Designing a minibinder for a bacterial GNAT-family acetyltransferase

This site sets oily and aromatic side chains among positive charges and exposed backbone. A binder must cover the oily parts without burying polar groups that then find no partner.

The acetyltransferase target: MIELKIINPIDHFAKVKDLLMQLNPNKQAAYIEETLKKMVMLDNYTCFGLYQAGELLGISSGWTTVRIYCGKHLELDNVIIDNRLQSKGLGKQFFSKIEDWALQNGYDAVGLTTYLSNARSHKFYFNQGYNILGFHFQKTN

The starting binder: MTIKEAIELLKTATYDEVRAIAEAVEDQLPERQQQQLQLLLSFHEMAKDNPELAEDIKNIIIALLEAVPDPDDEDADPNNQ

Predicted complex (target, then binder):
């Protein structure tokens, strides 16, 4: 019995911080806290919570944009299901519910970026029907 | 050659072997996946002087092939027996 809920991650701060630290083991907890607070203040931010039996098991950030090439776009980021769980198929169920939510809310596309070295993630997204569109180029200051 | 055999060959393939192996099974993929494979092969070609990047792209090609059902198993259904 898997549920998708839109959550305010500040209301679940200890669990969300733990999940984000699992995903970002080299980032400081204070940095994650401050960055999350900034993220939730933005108007185009959504946080999806994956629940089972009333327990928050994972999250995904979602950013809404409108793009000429694809229309109304939900960009997923910070996707993490608690690494201590052994339940198979949670990722597929989580994404299927996010994709259903996006369809019901008028999104034309759901997208994301993964690191090139993350082969398990690439296989997962190909299995979910995602296509590679191109390279993400970034210049940091 | 089957998609499964190509996957195994790719795991130990050198840079120069990747295109030939992948293209040997390309026509067994749905057309959408054929387009994705050609895009990945072009990225792999761009990475010829970057071994770490080329290896990452090869592993992405493997992931694409692993996601496509084996053509010999396409209609296999445990409930069809």
């Amino acid at each position: 019995m898997i549920e998708l809920k839109i959550i305010n991650p500040i209301d679940h701060f200890a669990k969300v911080k733990d999940l984000l630290m699992q995903l970002n083991p080299n980032k400081q907890a204070a940095y994650i806290e401050e960055t999350l607070k900034k993220m939730v203040m933005l108007d185009n931010y959504t946080c999806f919570g994956l629940y089972q039996a009333g327990e928050l098991l994972g999250i995904s950030s979602g950013w809404t944009t409108v793009r000429i090439y694809c229309g109304k776009h939900l960009e997923l980021d910070n996707v993490i299901i608690d690494n201590r769980l052994q339940s198979k198929g949670l990722g597929k169920q989580f994404f299927s519910k996010i994709e259903d939510w996006a369809l019901q809310n008028g999104y034309d596309a759901v997208g994301l970026t993964t690191y090139l070295s993350n082969a398990r993630s690439h296989k997962f997204y190909f299995n979910q029907g995602y296509n590679i569109l191109g390279f993400h180029f970034q210049k940091t200051n | 050659m089957t998609i499964k055999e190509a996957i195994e060959l790719l795991k130990t393939a050198t840079y120069d072997e990747v295109r030939a192996i992948a293209e040997a099974v390309e026509d067994q993929l749905p057309e959408r996946q054929q387009q994705q494979l050609q895009l990945l092969l072009s990225f792999h070609e761009m990475a010829k002087d970057n071994p770490e990047l080329a290896e990452d792209i090869k592993n992405i090609i493997i992931a694409l092939l692993e996601a496509v059902p084996d053509p010999d198993d396409e209609d296999a259904d445990p409930n069809n027996q």

All structures and changes in binding here come from computation, not measurement. Each design is built on, and compared with, the best design so far. Residues numbered above 81 belong to the target, and the rest are the binder's unless marked otherwise.

1. Q: What does glutamate in place of Gln36, in helix 3, do? A: Computed binding goes down, and the binder cannot be placed reliably. Gln36 touches Asn131 and hydrogen-bonds to the Ile132 backbone. Glutamate cannot donate a hydrogen bond as an amide does, which may be the cost.

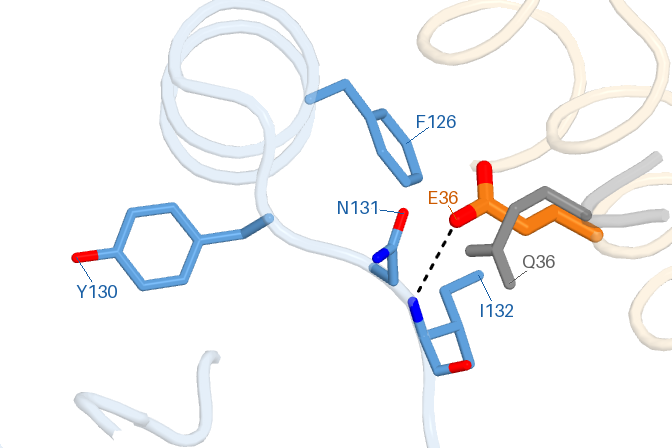
Glutamate in place of Gln36 near Asn131 and Ile132, with the old side chain gray, the new one orange and target residues blue. These views use one predicted model apiece and draw its polar contacts as dashes; the discussion ignores those that don't recur across predictions.

2. Q: What about glutamine in place of Arg32, proline in place of Ala63 and valine in place of Leu64? A: The design is inferior by the score, and its pose is uncertain. Originally, Arg32 meets Asn131, Ala63 meets His122, Lys123 and Phe126, and Leu64 meets Phe126. Proline may disrupt helix 4, but is not tested alone.

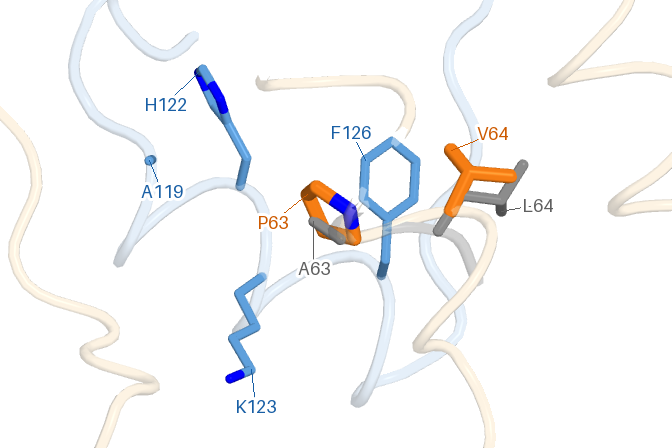
Proline at 63 and valine at 64, near His122, Lys123 and Phe126.

3. Q: How does methionine in place of Arg32 fare with alanine in place of Leu53? A: Predicted binding is reduced, with no dependable pose. Methionine lacks arginine's polar tip beside Asn131, and alanine shortens a side chain that grazes Leu116. Either could matter.

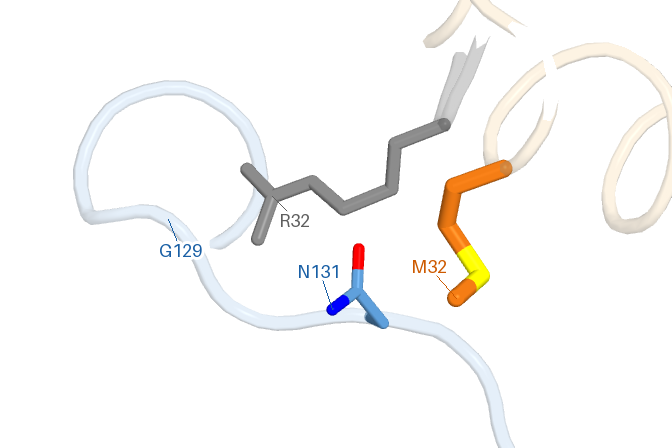
Methionine in place of Arg32, near Gly129 and Asn131.

4. Q: What follows from alanine in place of Gln33, leucine in place of Asp56 and isoleucine in place of Leu64? A: The trio is predicted to boost binding and is kept. Ala33 gains contact with Phe126, and Ile64 retains it. Leu56 meets Leu116 and Ser117 as aspartate does, but plausibly suits the oily Leu116 better. Arg32 also reaches Phe126 and its backbone, while Ile60 and Ala63 leave that ring. The credit cannot be divided.

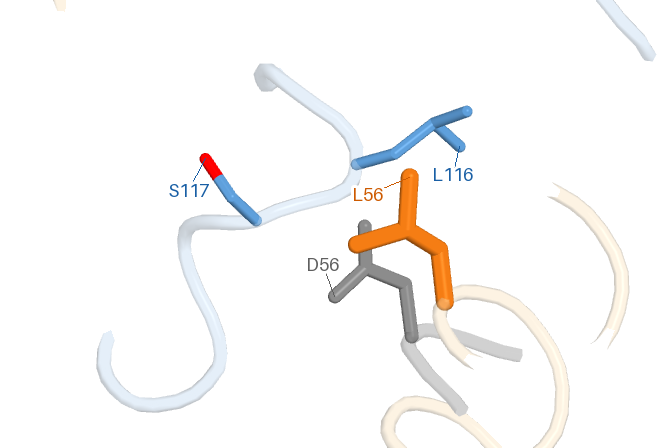
Leucine in place of Asp56, beside Leu116 and Ser117.

5. Q: What does glutamate in place of Pro69, in helix 4, do? A: Computed binding goes up sharply, and the substitution is carried forward. Neither residue touches the target steadily. Elsewhere, Ala67 gains Lys123 and Gln81 loses a hydrogen bond to target Asn24. The contacts do not explain the gain, though removing proline may steady the helix.

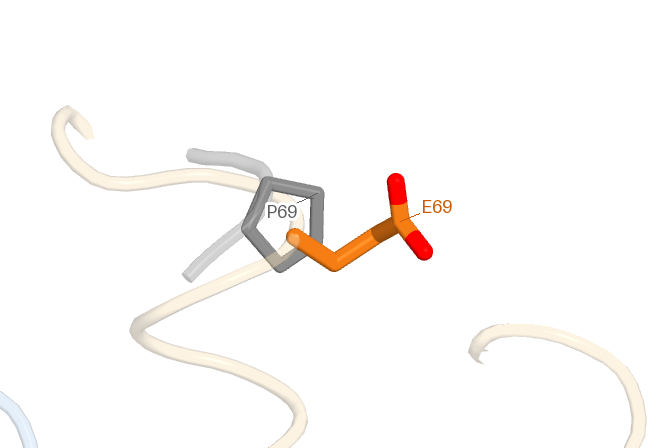
Glutamate in place of Pro69, with no target residue close enough to draw.

6. Q: What about tyrosine in place of Leu56, histidine in place of Ile64 and serine in place of Gln81? A: Predicted binding is greatly reduced. Positions 56 and 64 keep their partners but become more polar. Ser81 still touches target Leu23, but gives up Tyr115 and hydrogen bonds to target Leu23 and Asn78. Arg32 also loses two backbone hydrogen bonds, so several causes are possible.

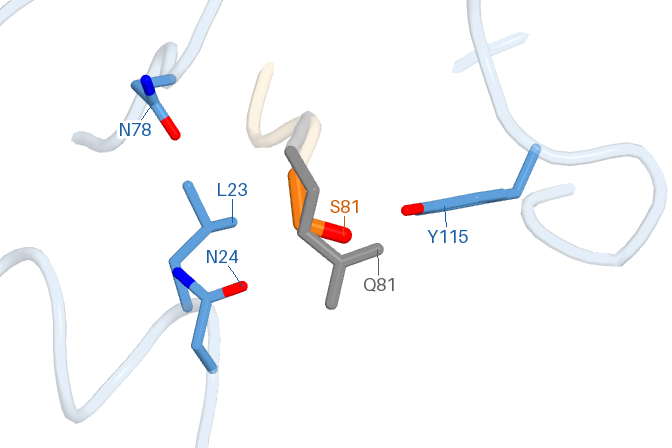
Serine in place of Gln81, near target Leu23, Asn24, Asn78 and Tyr115.

7. Q: How does lysine in place of Met46 fare with isoleucine in place of Leu56? A: This design is far inferior by the score. Position 46 has no steady target contact either way. Ile56 keeps Leu116 but loses Ser117, hinting that shape matters here, although the lysine could also contribute.

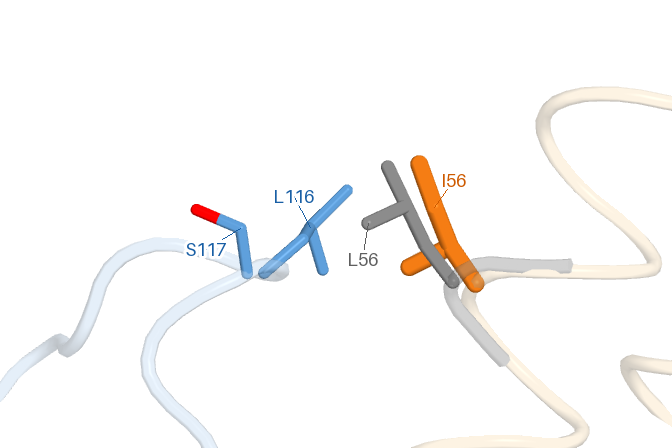
Isoleucine in place of Leu56, near Leu116 and Ser117.

8. Q: What comes of arginine in place of Phe43 and valine in place of Leu53? A: Computed binding goes down steeply. Phe43 lies against Gly134 and Phe135, whereas arginine keeps only Phe135 and brings charge to an oily patch, probably a poor match. Val53 also loses a faint contact with Leu116.

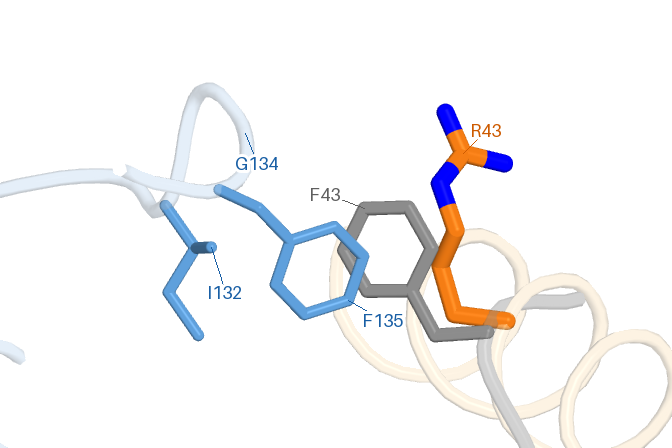
Arginine in place of Phe43, near Gly134 and Phe135.

9. Q: What about phenylalanine in place of Leu39, valine in place of Leu53 and isoleucine in place of Val68? A: Together they are predicted to diminish binding. Phe39 adds Leu133 and Gly134 to leucine's contact with Ile132, and Ile68 stays on Phe126. However, Val53 leaves Leu116 and Ala33 leaves Phe126. Broader contact at one position does not guarantee a better design.

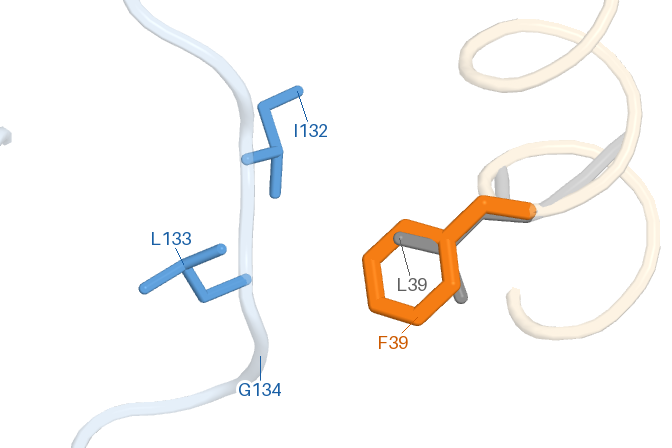
Phenylalanine in place of Leu39, beside Ile132, Leu133 and Gly134.

10. Q: What does leucine in place of Glu23 do alongside glutamine in place of Asp77? A: Predicted binding is improved, and both are kept. Position 23, in helix 2, has no steady target contact before or after. In the binder's tail, Gln77 gives up a salt bridge to Arg120 but retains backbone hydrogen bonds with Arg120 and Ser121. Pro78 gains target Ile81, and the binder's Gln81 regains target Asn24. The tail may settle better, but neither substitution is isolated.

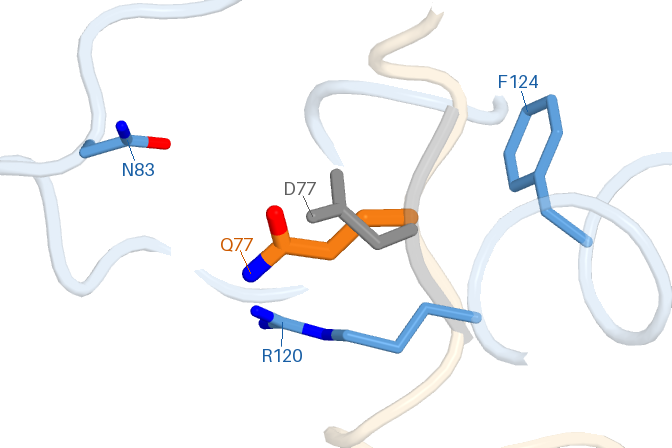
Glutamine in place of Asp77, near Asn83, Arg120 and Phe124.

11. Q: How about alanine in place of Leu56, glutamine in place of Glu74 and valine in place of Gln77? A: Computed binding goes down. Ala56 keeps Leu116 but loses Ser117. Gln74 trades a salt bridge with Lys88 for contact with Gly89 and Lys92, and Val77 moves from Arg120 and Ser121 to target Ile81. Glu66 also loses its salt bridge to Lys123, so weaker polar anchoring may contribute.

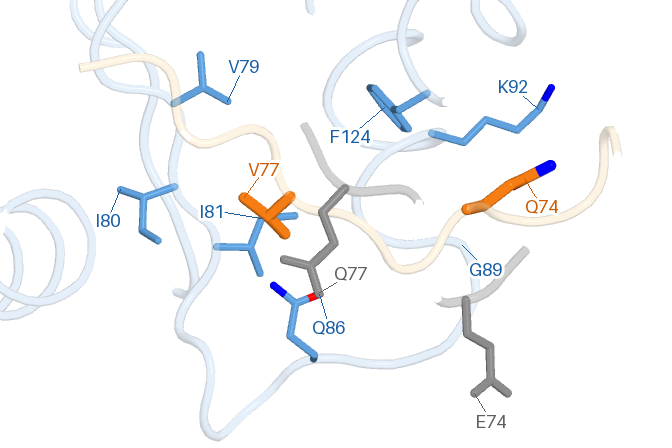
Valine at 77 and glutamine at 74, near target Ile81, Gly89 and Lys92.

12. Q: What follows from lysine in place of Arg32, valine in place of Leu40 and tyrosine in place of Asp75? A: Predicted binding is sharply reduced. Arginine hydrogen-bonds to Asn131 and the backbone of Phe126 and Tyr130, whereas lysine, with fewer donors, only brushes Asn131. The shorter Val40 hardly reaches Ile132. Tyr75 moves to Lys88, abandoning salt bridges with Arg120 and Lys123. Any of these losses could matter.

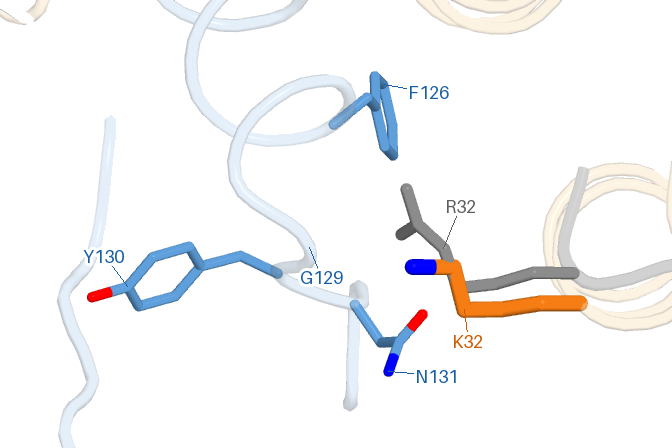
Lysine in place of Arg32, near Phe126, Tyr130 and Asn131.

13. Q: What about leucines in place of Phe43 and Ala63? A: The pair is predicted to diminish binding greatly. Leu43 still meets Phe135, but without an aromatic ring. Position 63 shifts from Lys123 to Ala119, while Ala33 and Val68 lose Phe126, suggesting that the added bulk may displace the helices.

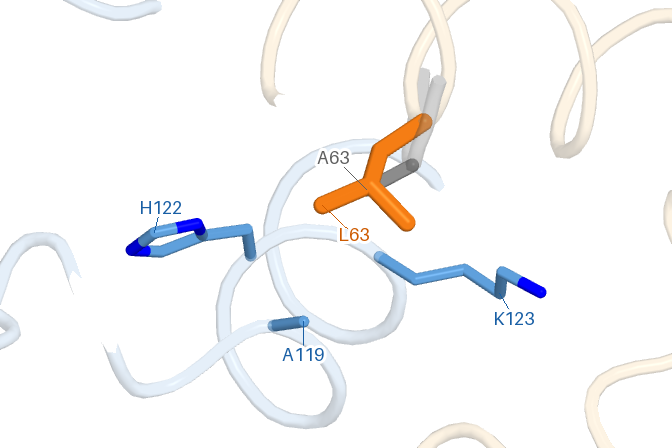
Leucine in place of Ala63, near Ala119, His122 and Lys123.

14. Q: What does glycine in place of Ala20, in helix 2, do? A: Predicted binding is essentially unchanged, and alanine stays. Neither residue has a steady target contact, and Pro78 losing target Ile81 has little apparent cost.

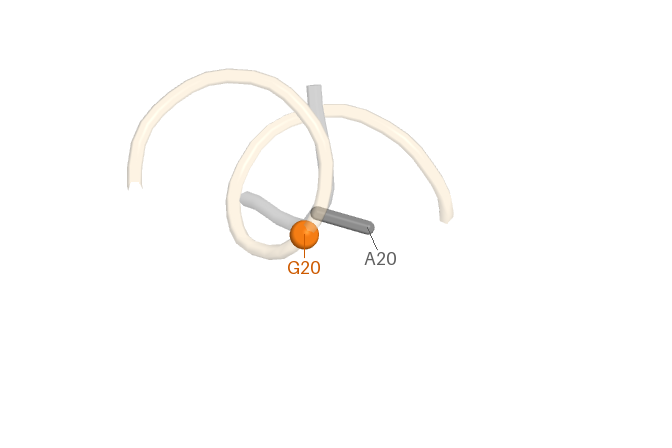
Glycine in place of Ala20, with no target residue close enough to draw.

15. Q: How do leucine in place of Ile60, phenylalanine in place of Ile64 and tryptophan in place of Pro78 fare? A: By the score, the design is far inferior. Leu60 adds Phe126 and Ile132 to His122, and Phe64 stays on Phe126, but Arg32 loses its hold there. Trp78 keeps much of proline's oily pocket, yet loses target Ile81 and Tyr125, including a backbone hydrogen bond. Crowding is a plausible cause.

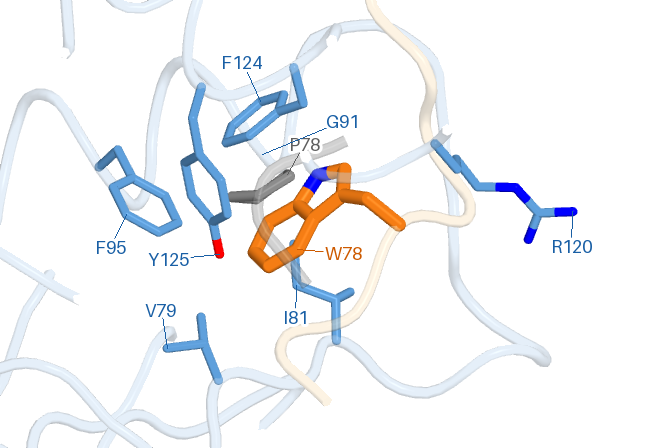
Tryptophan in place of Pro78 near Phe95, Phe124 and Tyr125, with the old binder laid onto the new pose.

16. Q: What about glycine in place of Glu55, in helix 4? A: Computed binding stays about level, so glutamate remains. Neither residue engages the target steadily, which probably explains the tolerance.

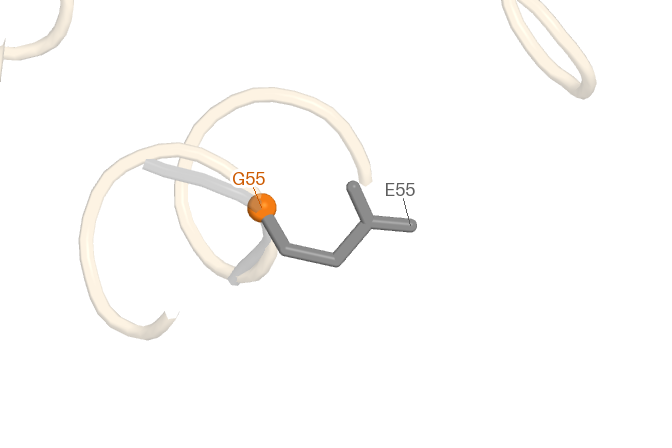
Glycine in place of Glu55, with no target residue close enough to draw.

17. Q: What does tyrosine in place of Phe43 do? A: Predicted binding is greatly reduced. Both rings meet Phe135, so the contacts do not explain it. The hydroxyl may lack room or a partner. With the arginine and leucine designs, this suggests a preference for an unmodified phenyl ring.

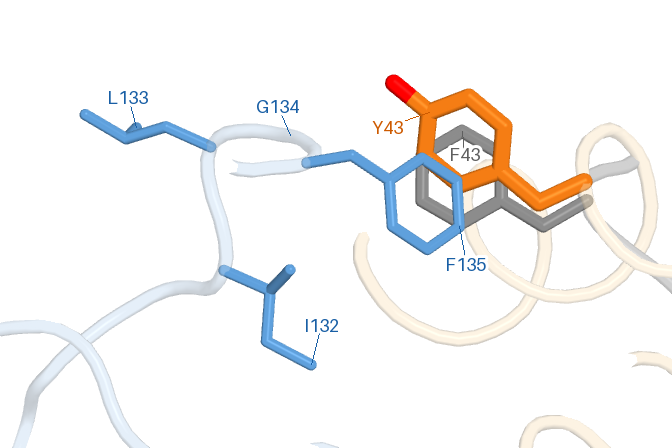
Tyrosine in place of Phe43, near Ile132, Gly134 and Phe135.

18. Q: What comes of leucine in place of Ala67, in helix 4? A: Computed binding goes down a long way. Leucine adds Phe126 and Asn127 to alanine's contact with Lys123, but Val68 loses Phe126. The space probably suits only a small side chain.

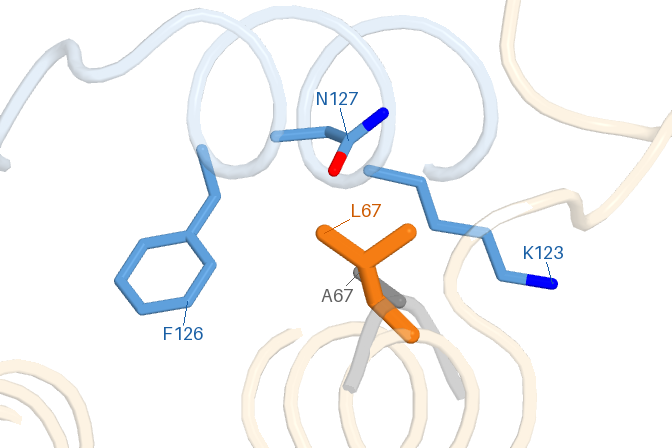
Leucine in place of Ala67, beside Lys123, Phe126 and Asn127.

Design 10 is the best overall, with a confidently modelled interface and predicted binding far above the start. It carries Leu23, Ala33, Leu56, Ile64, Glu69 and Gln77.

Its sequence: MTIKEAIELLKTATYDEVRAIALAVEDQLPERAQQQLQLLLSFHEMAKDNPELAELIKNIIIAILEAVEDPDDEDAQPNNQ

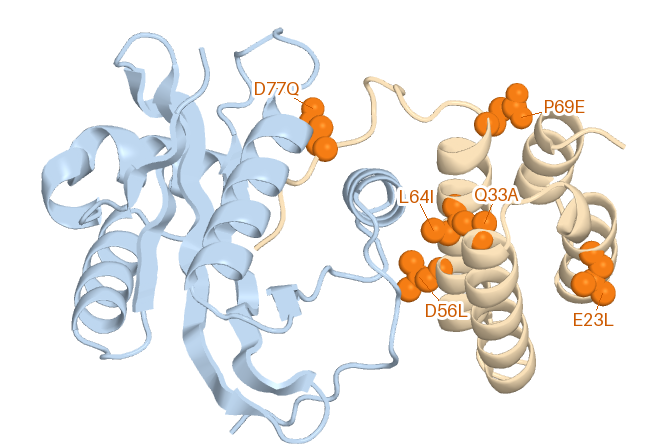
The final complex, with the target pale blue, the binder pale orange and side chains that differ from the start as orange spheres.

What does this target want? In helix 3, the predictions favor hydrogen-bond donors at Arg32 and Gln36 facing the target's backbone, leucines at 39 and 40 against Ile132, and phenylalanine at 43 against Phe135. In helix 4, they favor Leu56 beside Leu116, aliphatic Ile64 and Val68 around Phe126, alanines at 63 and 67, and glutamate over proline at 69. In the tail, they favor acidic Glu74 and Asp75 facing Lys88, Arg120 and Lys123, Pro78 in its oily pocket, and glutamines at 77 and 81.

The firmest preferences come from single substitutions at 36, 43, 67 and 69, while the rest are inferred from combinations. The predictions argue against a negative charge at 36, a hydroxyl on the ring at 43, extra bulk at 67, and designs that cost Arg32 its backbone hydrogen bonds.